# Shaping a minibinder for molybdopterin synthase

A tryptophan on a strand, with a loop tyrosine nearby, marks this site on the bacterial molybdopterin synthase catalytic subunit. All structures and binding effects here are computed, not measured.

Target: MTIKICDVAFEPFSEIQTFQNALALNGKFGATSIFIGTMRDFNDGDDVQAMMLEHYDGMTQKQLTKMVTTTKSKWQILDFLIVHRIGEILPNEPIVLVAVWSAHRNEAFEACRYLMEELKANAPFWKLEKLATNQNRWVSKF

Starting 66-residue binder: QEDPMEKLLRLQKKSEDPEGGFKVLMALKKKVERLGNKKYMEELVAKVLNKVKSGEPHEDIVKDLQ

The predicted pose of the binder on its target:
Amino acid sequence: MTIKICDVAFEPFSEIQTFQNALALNGKFGATSIFIGTMRDFNDGDDVQAMMLEHYDGMTQKQLTKMVTTTKSKWQILDFLIVHRIGEILPNEPIVLVAVWSAHRNEAFEACRYLMEELKANAPFWKLEKLATNQNRWVSKF
Amino acid sequence: QEDPMEKLLRLQKKSEDPEGGFKVLMALKKKVERLGNKKYMEELVAKVLNKVKSGEPHEDIVKDLQ
């Protein structure tokens, strides 16, 4: 079980390859479902220059672990990887990676979708944005 | 000037009840998302901030937000 919180830019495809190579599941998984969320340069019609993601250290890991535990109770998955960026994020930088390995495709699709919906609904991250029109301010976005 | 939500986050992180502080922040986040109105969001954040500053128990604040 791997949940990684990063305060520097990460490379999603490298994370996936490294994690898969380390899995002791050769011949066991038949499906991998992957979601990558990326910082856009716009939000609500505004040009966004930067985003700040703050979290509640210690509690972030606990909340994410609970989401994964619930997911594993609903579907038979072999393993998963979550990498979530925090701190200052620039356009085109990855924000979140969710990868699920399972024997069959239905579990991979459903578990990955469920994890992403739970992250969006219950993510313990607080967002501020710096707009092109007001570069001197961070403004809260929920 | 410091954003009120950022101030609230900082105060709750330094709380003697870190689990209760986290629950307040999550309850507030969920209620703001339900409201969908920026002006009401700002008013709600200011109200919660004032309750935290006045020492209102975290459990009571969470209950009021539900």

Each design is compared with the reference, the best binder so far, and its replacements carry forward only if it becomes the new reference. Of the residues named here, those numbered up to 41 are the binder's, and those from 44 upward are the target's.

## The helices facing Tyr56 and Trp126

Should I prioritize arginine in place of Lys30 with threonine in place of Val32? No particular reason; predicted binding is unchanged. On helix 2, arginine trades a hydrogen bond to target Asn122 for a glancing contact, while threonine still rests against Phe142.

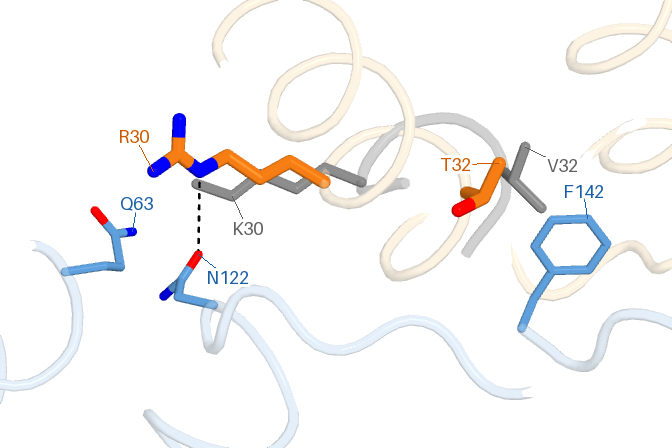
Arginine in place of Lys30 and threonine in place of Val32, old side chains gray and new orange, with target Gln63, Asn122 and Phe142 blue. In every panel, a dashed line is a polar contact in that particular model; only those that persist from model to model count as bonds in the text.

Imagine threonine in place of Asp3 and phenylalanine in place of Leu25: how would affinity compare? It is predicted to be comparable. The ring adds contacts with target Pro124 and Phe125, perhaps offset by lost hydrogen bonds to Ser140 and Tyr56.

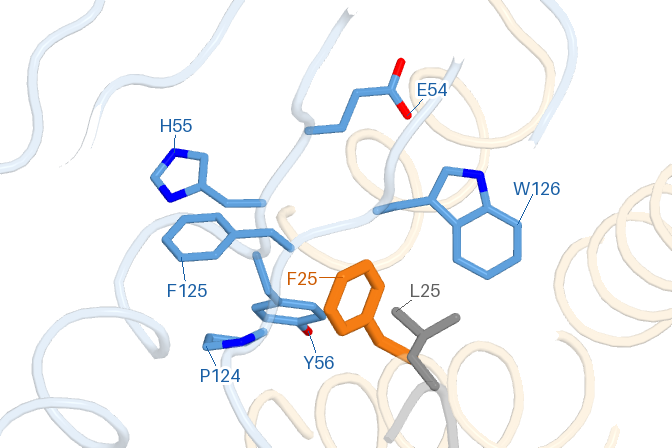
Phenylalanine in place of Leu25, near target Tyr56, Pro124, Phe125 and Trp126.

Would isoleucine in place of Leu9 with glutamate in place of Gln12 raise or lower predicted binding? Probably neither. Both helix 1 positions keep their target partners, and the hydrogen bond to Tyr56 uses backbone that glutamate also supplies.

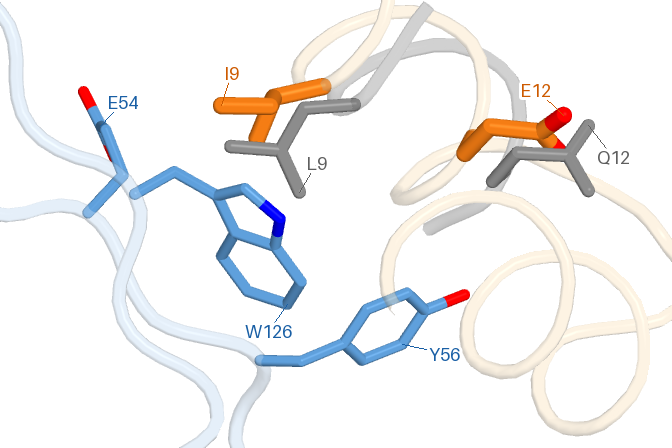
Isoleucine in place of Leu9 and glutamate in place of Gln12, near target Glu54, Tyr56 and Trp126.

Would tryptophan in place of Pro18 with leucine in place of Phe22 make binding weaker or stronger? Weaker, by prediction, with no reliable bound arrangement. Phe22 nestles among target Tyr56, Met59, Gln63, Pro124 and Trp126, a space leucine may underfill, though tryptophan could also contribute.

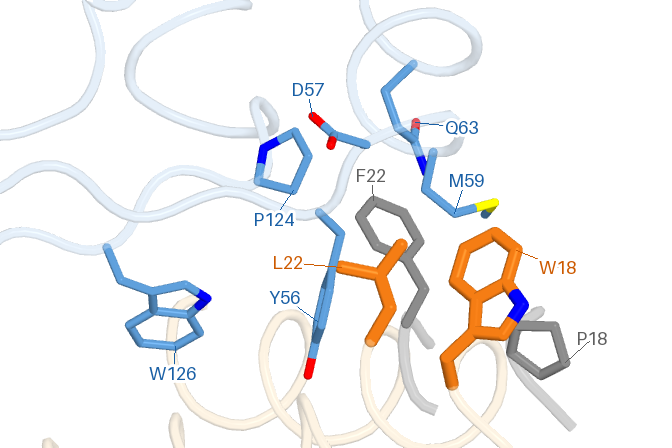
Tryptophan in place of Pro18 and leucine in place of Phe22, near target Tyr56, Met59 and Trp126.

With asparagine in place of Lys13 and serine in place of Phe22, do we lose affinity? Yes, predicted affinity falls, and the binder's placement becomes uncertain. Asparagine may not reach the target His55 backbone as lysine does, and small, polar serine offers little to a hydrophobic pocket.

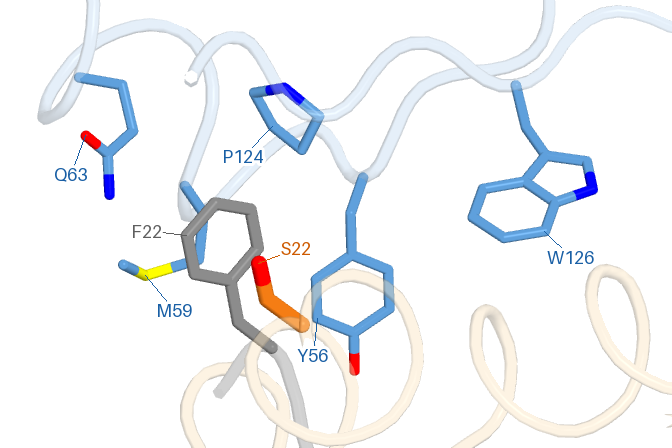
Serine in place of Phe22, near target Tyr56, Pro124 and Trp126.

## The aromatic patch and the target's C-terminal stretch

Can a design with glutamine in place of Pro18 and glutamate in place of Lys38 out-bind the reference? Yes, it is predicted to, and it becomes the reference. Glutamine adds packing against target Tyr56. In the binder's loop, Glu38 swaps a like-charge encounter with target Lys141 for a salt bridge to Arg137, despite nearing acidic Asp44. Either replacement could explain the gain.

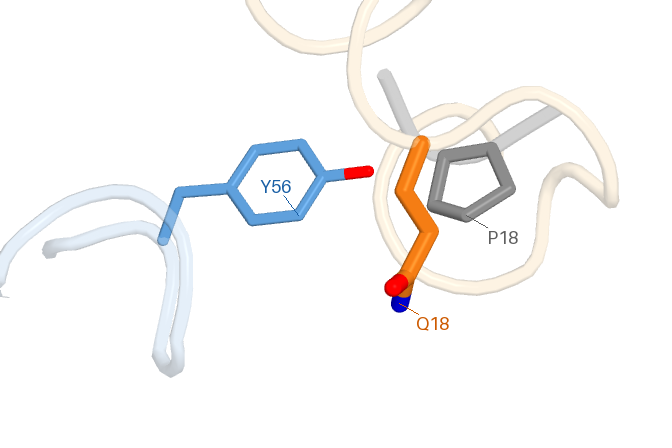
Glutamine in place of Pro18, beside target Tyr56.

Should I prioritize serine in place of Asp3 with glycine in place of Gln12? No, deprioritize it; predicted binding falls. Serine loses the hydrogen bond to target Trp138. Glycine keeps its backbone bond to Tyr56, but binder Gln18 stops packing there.

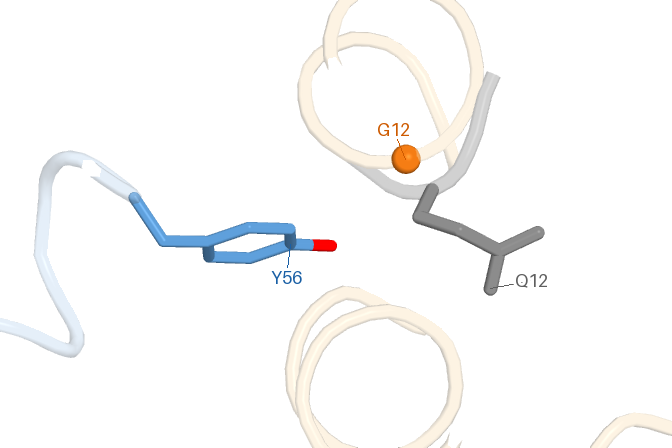
Glycine in place of Gln12, beside target Tyr56.

Imagine valine in place of Glu19 and tryptophan in place of Phe22: how would affinity compare? Predicted affinity is lower, and no dependable complex emerges. Both original residues touch target Met59, and the larger ring may crowd the pocket.

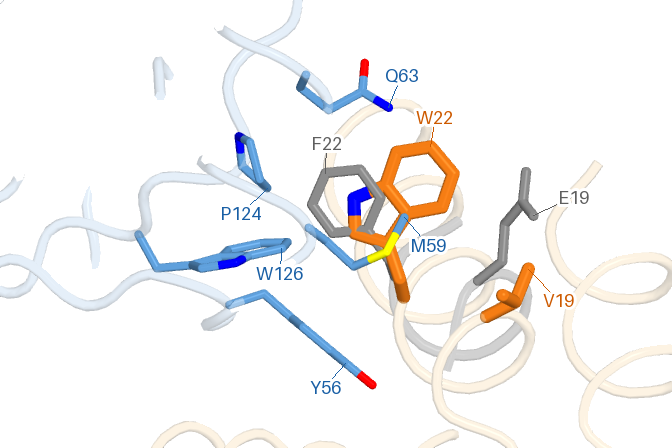
Valine in place of Glu19 and tryptophan in place of Phe22, near target Tyr56, Met59 and Trp126.

Would phenylalanine in place of Met5 with leucine in place of Val32 be expected to raise or lower binding? Lower it, most likely. Met5 lies against target Trp126 and Trp138, and Val32 against Ser140. Extra bulk may fit poorly, but the new structure is too uncertain to tell.

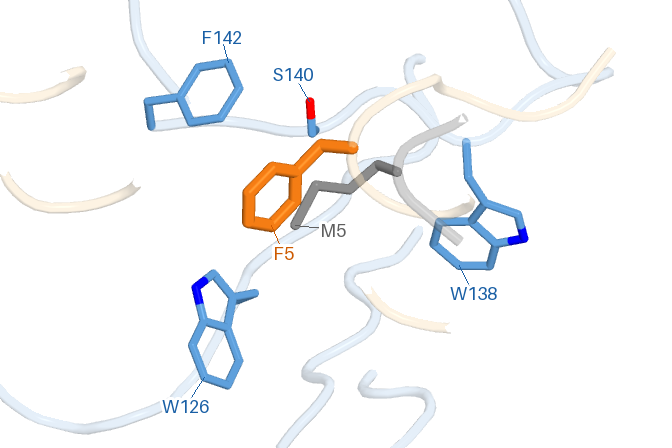
Phenylalanine in place of Met5, near target Trp126 and Trp138.

Would valine in place of Glu33 with aspartate in place of Glu38 make predicted binding weaker or stronger? Probably neither. Valine keeps the contact with target Ser140, while the shorter acid exchanges the Arg137 salt bridge for hydrogen bonds to Ser140, apparently an even trade.

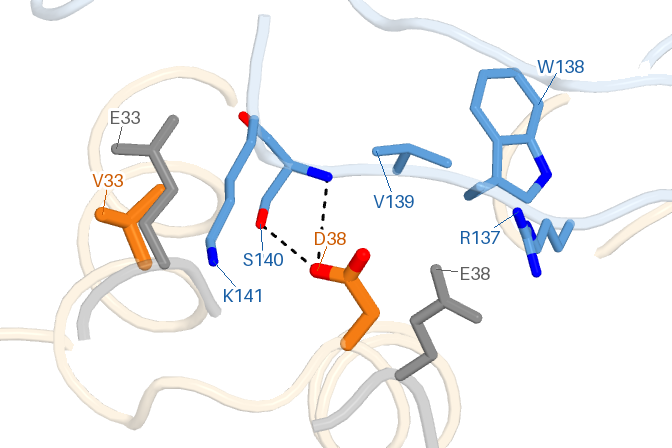
Valine in place of Glu33 and aspartate in place of Glu38, near target Arg137 and Ser140.

With arginine in place of Glu33 and aspartate in place of Met41, do we lose affinity? No, predicted affinity rises greatly, making this the reference. Arginine, a long hydrogen-bond donor, reaches the target backbone at Lys120 and Ser140. That plausibly outweighs losing Met41's contact with Trp138, though this pair cannot separate the effects.

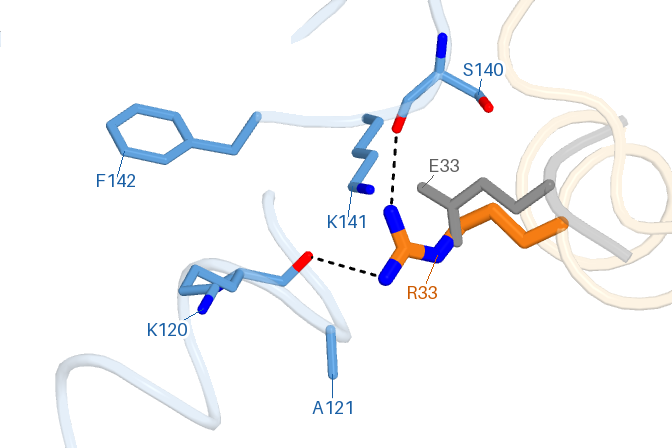
Arginine in place of Glu33, near target Lys120, Ala121 and Ser140.

## The polar rim and exposed backbone

Can a design with isoleucine in place of Lys13 and arginine in place of Tyr40 out-bind the reference? No, it is predicted to fall far short, without a trustworthy placement. Isoleucine cannot reproduce lysine's salt bridge to target Glu54 or its bond to the His55 backbone. Arginine may also disturb the loop where Tyr40 lies along Trp138, Val139 and Ser140.

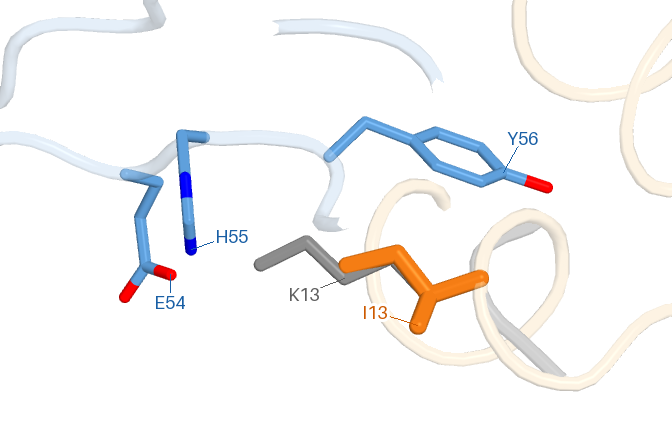
Isoleucine in place of Lys13, laid onto the reference's pose, near target Glu54, His55 and Tyr56.

Should I prioritize proline in place of Gln18 with glutamate in place of Arg33? No; restoring these starting residues lowers predicted binding. Proline keeps the contacts with target Tyr56, whereas glutamate loses arginine's bonds to the target backbone, making position 33 the likelier cause.

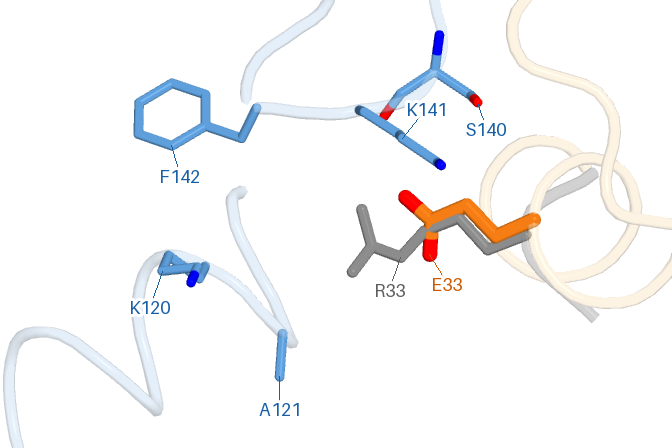
Glutamate in place of Arg33, near target Lys120, Ala121 and Ser140.

Imagine serine in place of Lys13 and isoleucine in place of Glu19: how would affinity compare? It is predicted to be far lower. Short serine loses target Glu54 and His55 and only grazes Tyr56, while isoleucine fails to maintain contact with Met59.

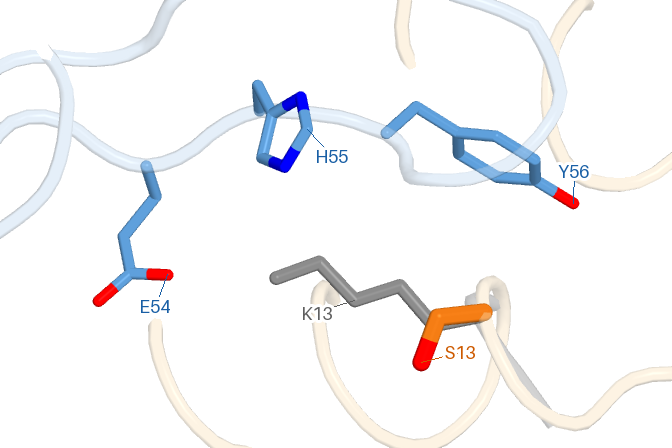
Serine in place of Lys13, near target Glu54, His55 and Tyr56.

Would tyrosine in place of both Phe22 and Leu25 be expected to raise or lower binding? Lower it sharply, leaving the bound geometry unresolved. Both original residues press against target Tyr56 and Trp126, where added hydroxyl groups may lack room or hydrogen-bond partners.

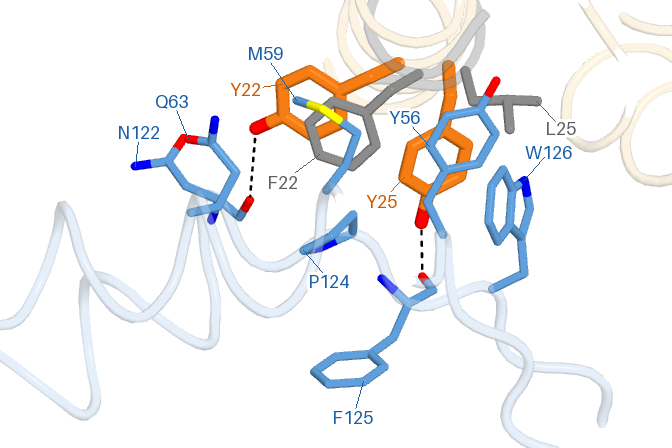
Tyrosine in place of Phe22 and Leu25, near target Tyr56, Pro124 and Trp126.

Would leucine in place of Met5 with aspartate in place of Arg33 make binding weaker or stronger? Much weaker, by prediction. Leucine still meets target Trp138, but aspartate cannot donate arginine's hydrogen bonds, and binder Lys29 loses Ala123 and Trp126. This again points toward position 33.

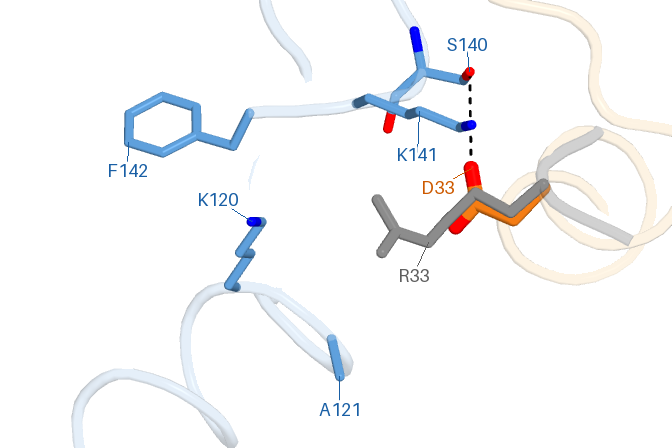
Aspartate in place of Arg33, near target Lys120, Ser140 and Lys141.

With glycine in place of Gln12 and glutamate in place of Lys39, do we lose affinity? No, we gain predicted affinity, and this becomes the reference. Glutamate stays against target Arg137 without lysine's like charge, and binder Glu19 gains a salt bridge to Lys62. Glycine only brushes Tyr56, which now bonds to the backbone of binder Leu9. Since glycine also appears in an earlier, poorer design, charge relief seems the likelier explanation.

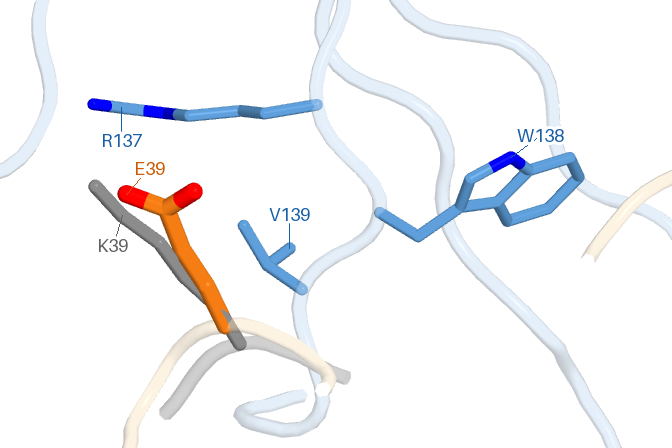
Glutamate in place of Lys39, near target Arg137, Trp138 and Val139.

Can a design with tyrosine in place of Asp3 and phenylalanine in place of Leu25 out-bind the reference? No, predicted binding drops steeply, and no clear docking emerges. Asp3 hydrogen-bonds to target Trp138, and Leu25 fits against Tyr56 and Trp126. Phenylalanine is tolerated in an earlier background, so the cause remains unclear.

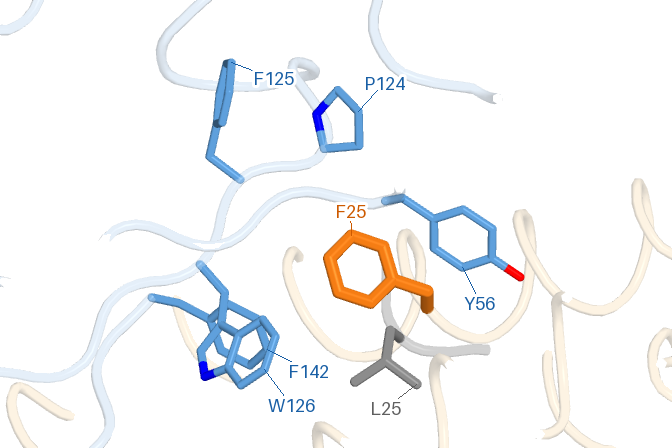
Phenylalanine in place of Leu25, near target Tyr56, Phe125 and Trp126.

Should I prioritize histidine in place of Lys29 with alanine in place of Val32? No, deprioritize it; predicted binding falls greatly. Histidine loses target Trp126 and the bonds to the Ala123 and Phe125 backbone, probably for lack of reach, while alanine scarcely meets Ser140.

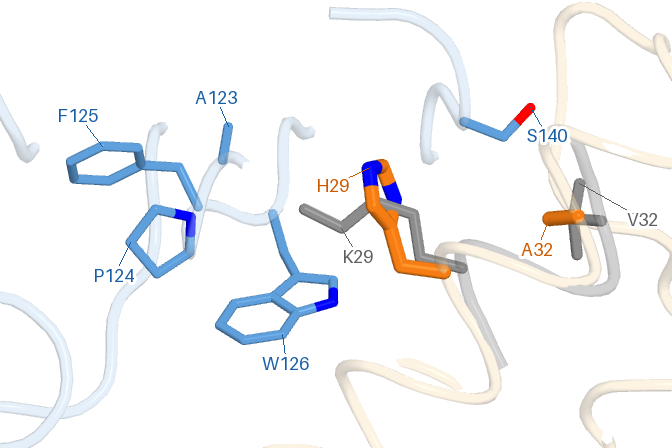
Histidine in place of Lys29 and alanine in place of Val32, near target Ala123, Phe125 and Ser140.

## The whole interface

The best design overall is: QEDPMEKLLRLGKKSEDQEGGFKVLMALKKKVRRLGNEEYDEELVAKVLNKVKSGEPHEDIVKDLQ

It carries Gly12, Gln18, Arg33, Glu38, Glu39 and Asp41, has a confidently modelled interface, and is predicted to bind far better than the start.

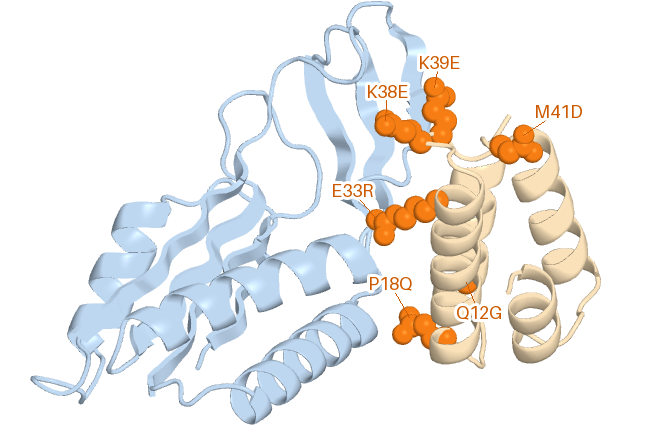
The final complex, target pale blue and binder pale orange, with side chains that differ from the start as orange spheres.

The predictions favor a closely fitted hydrophobic center, with binder Phe22 and Leu25 against target Tyr56 and Trp126. Around it, they favor long, positive hydrogen-bond donors that reach the target backbone: Lys13, which also pairs with Glu54, along with Lys29 and Arg33. In the binder's loop, they favor acids at positions 38 and 39, near target Arg137, and Tyr40 along Trp138.

Because the replacements come in pairs, these individual preferences remain inferences. With that caution, the predictions argue against resizing Phe22 or making it polar, shortening Lys13 or Lys29, putting an acid at position 33, or keeping lysines at positions 38 and 39.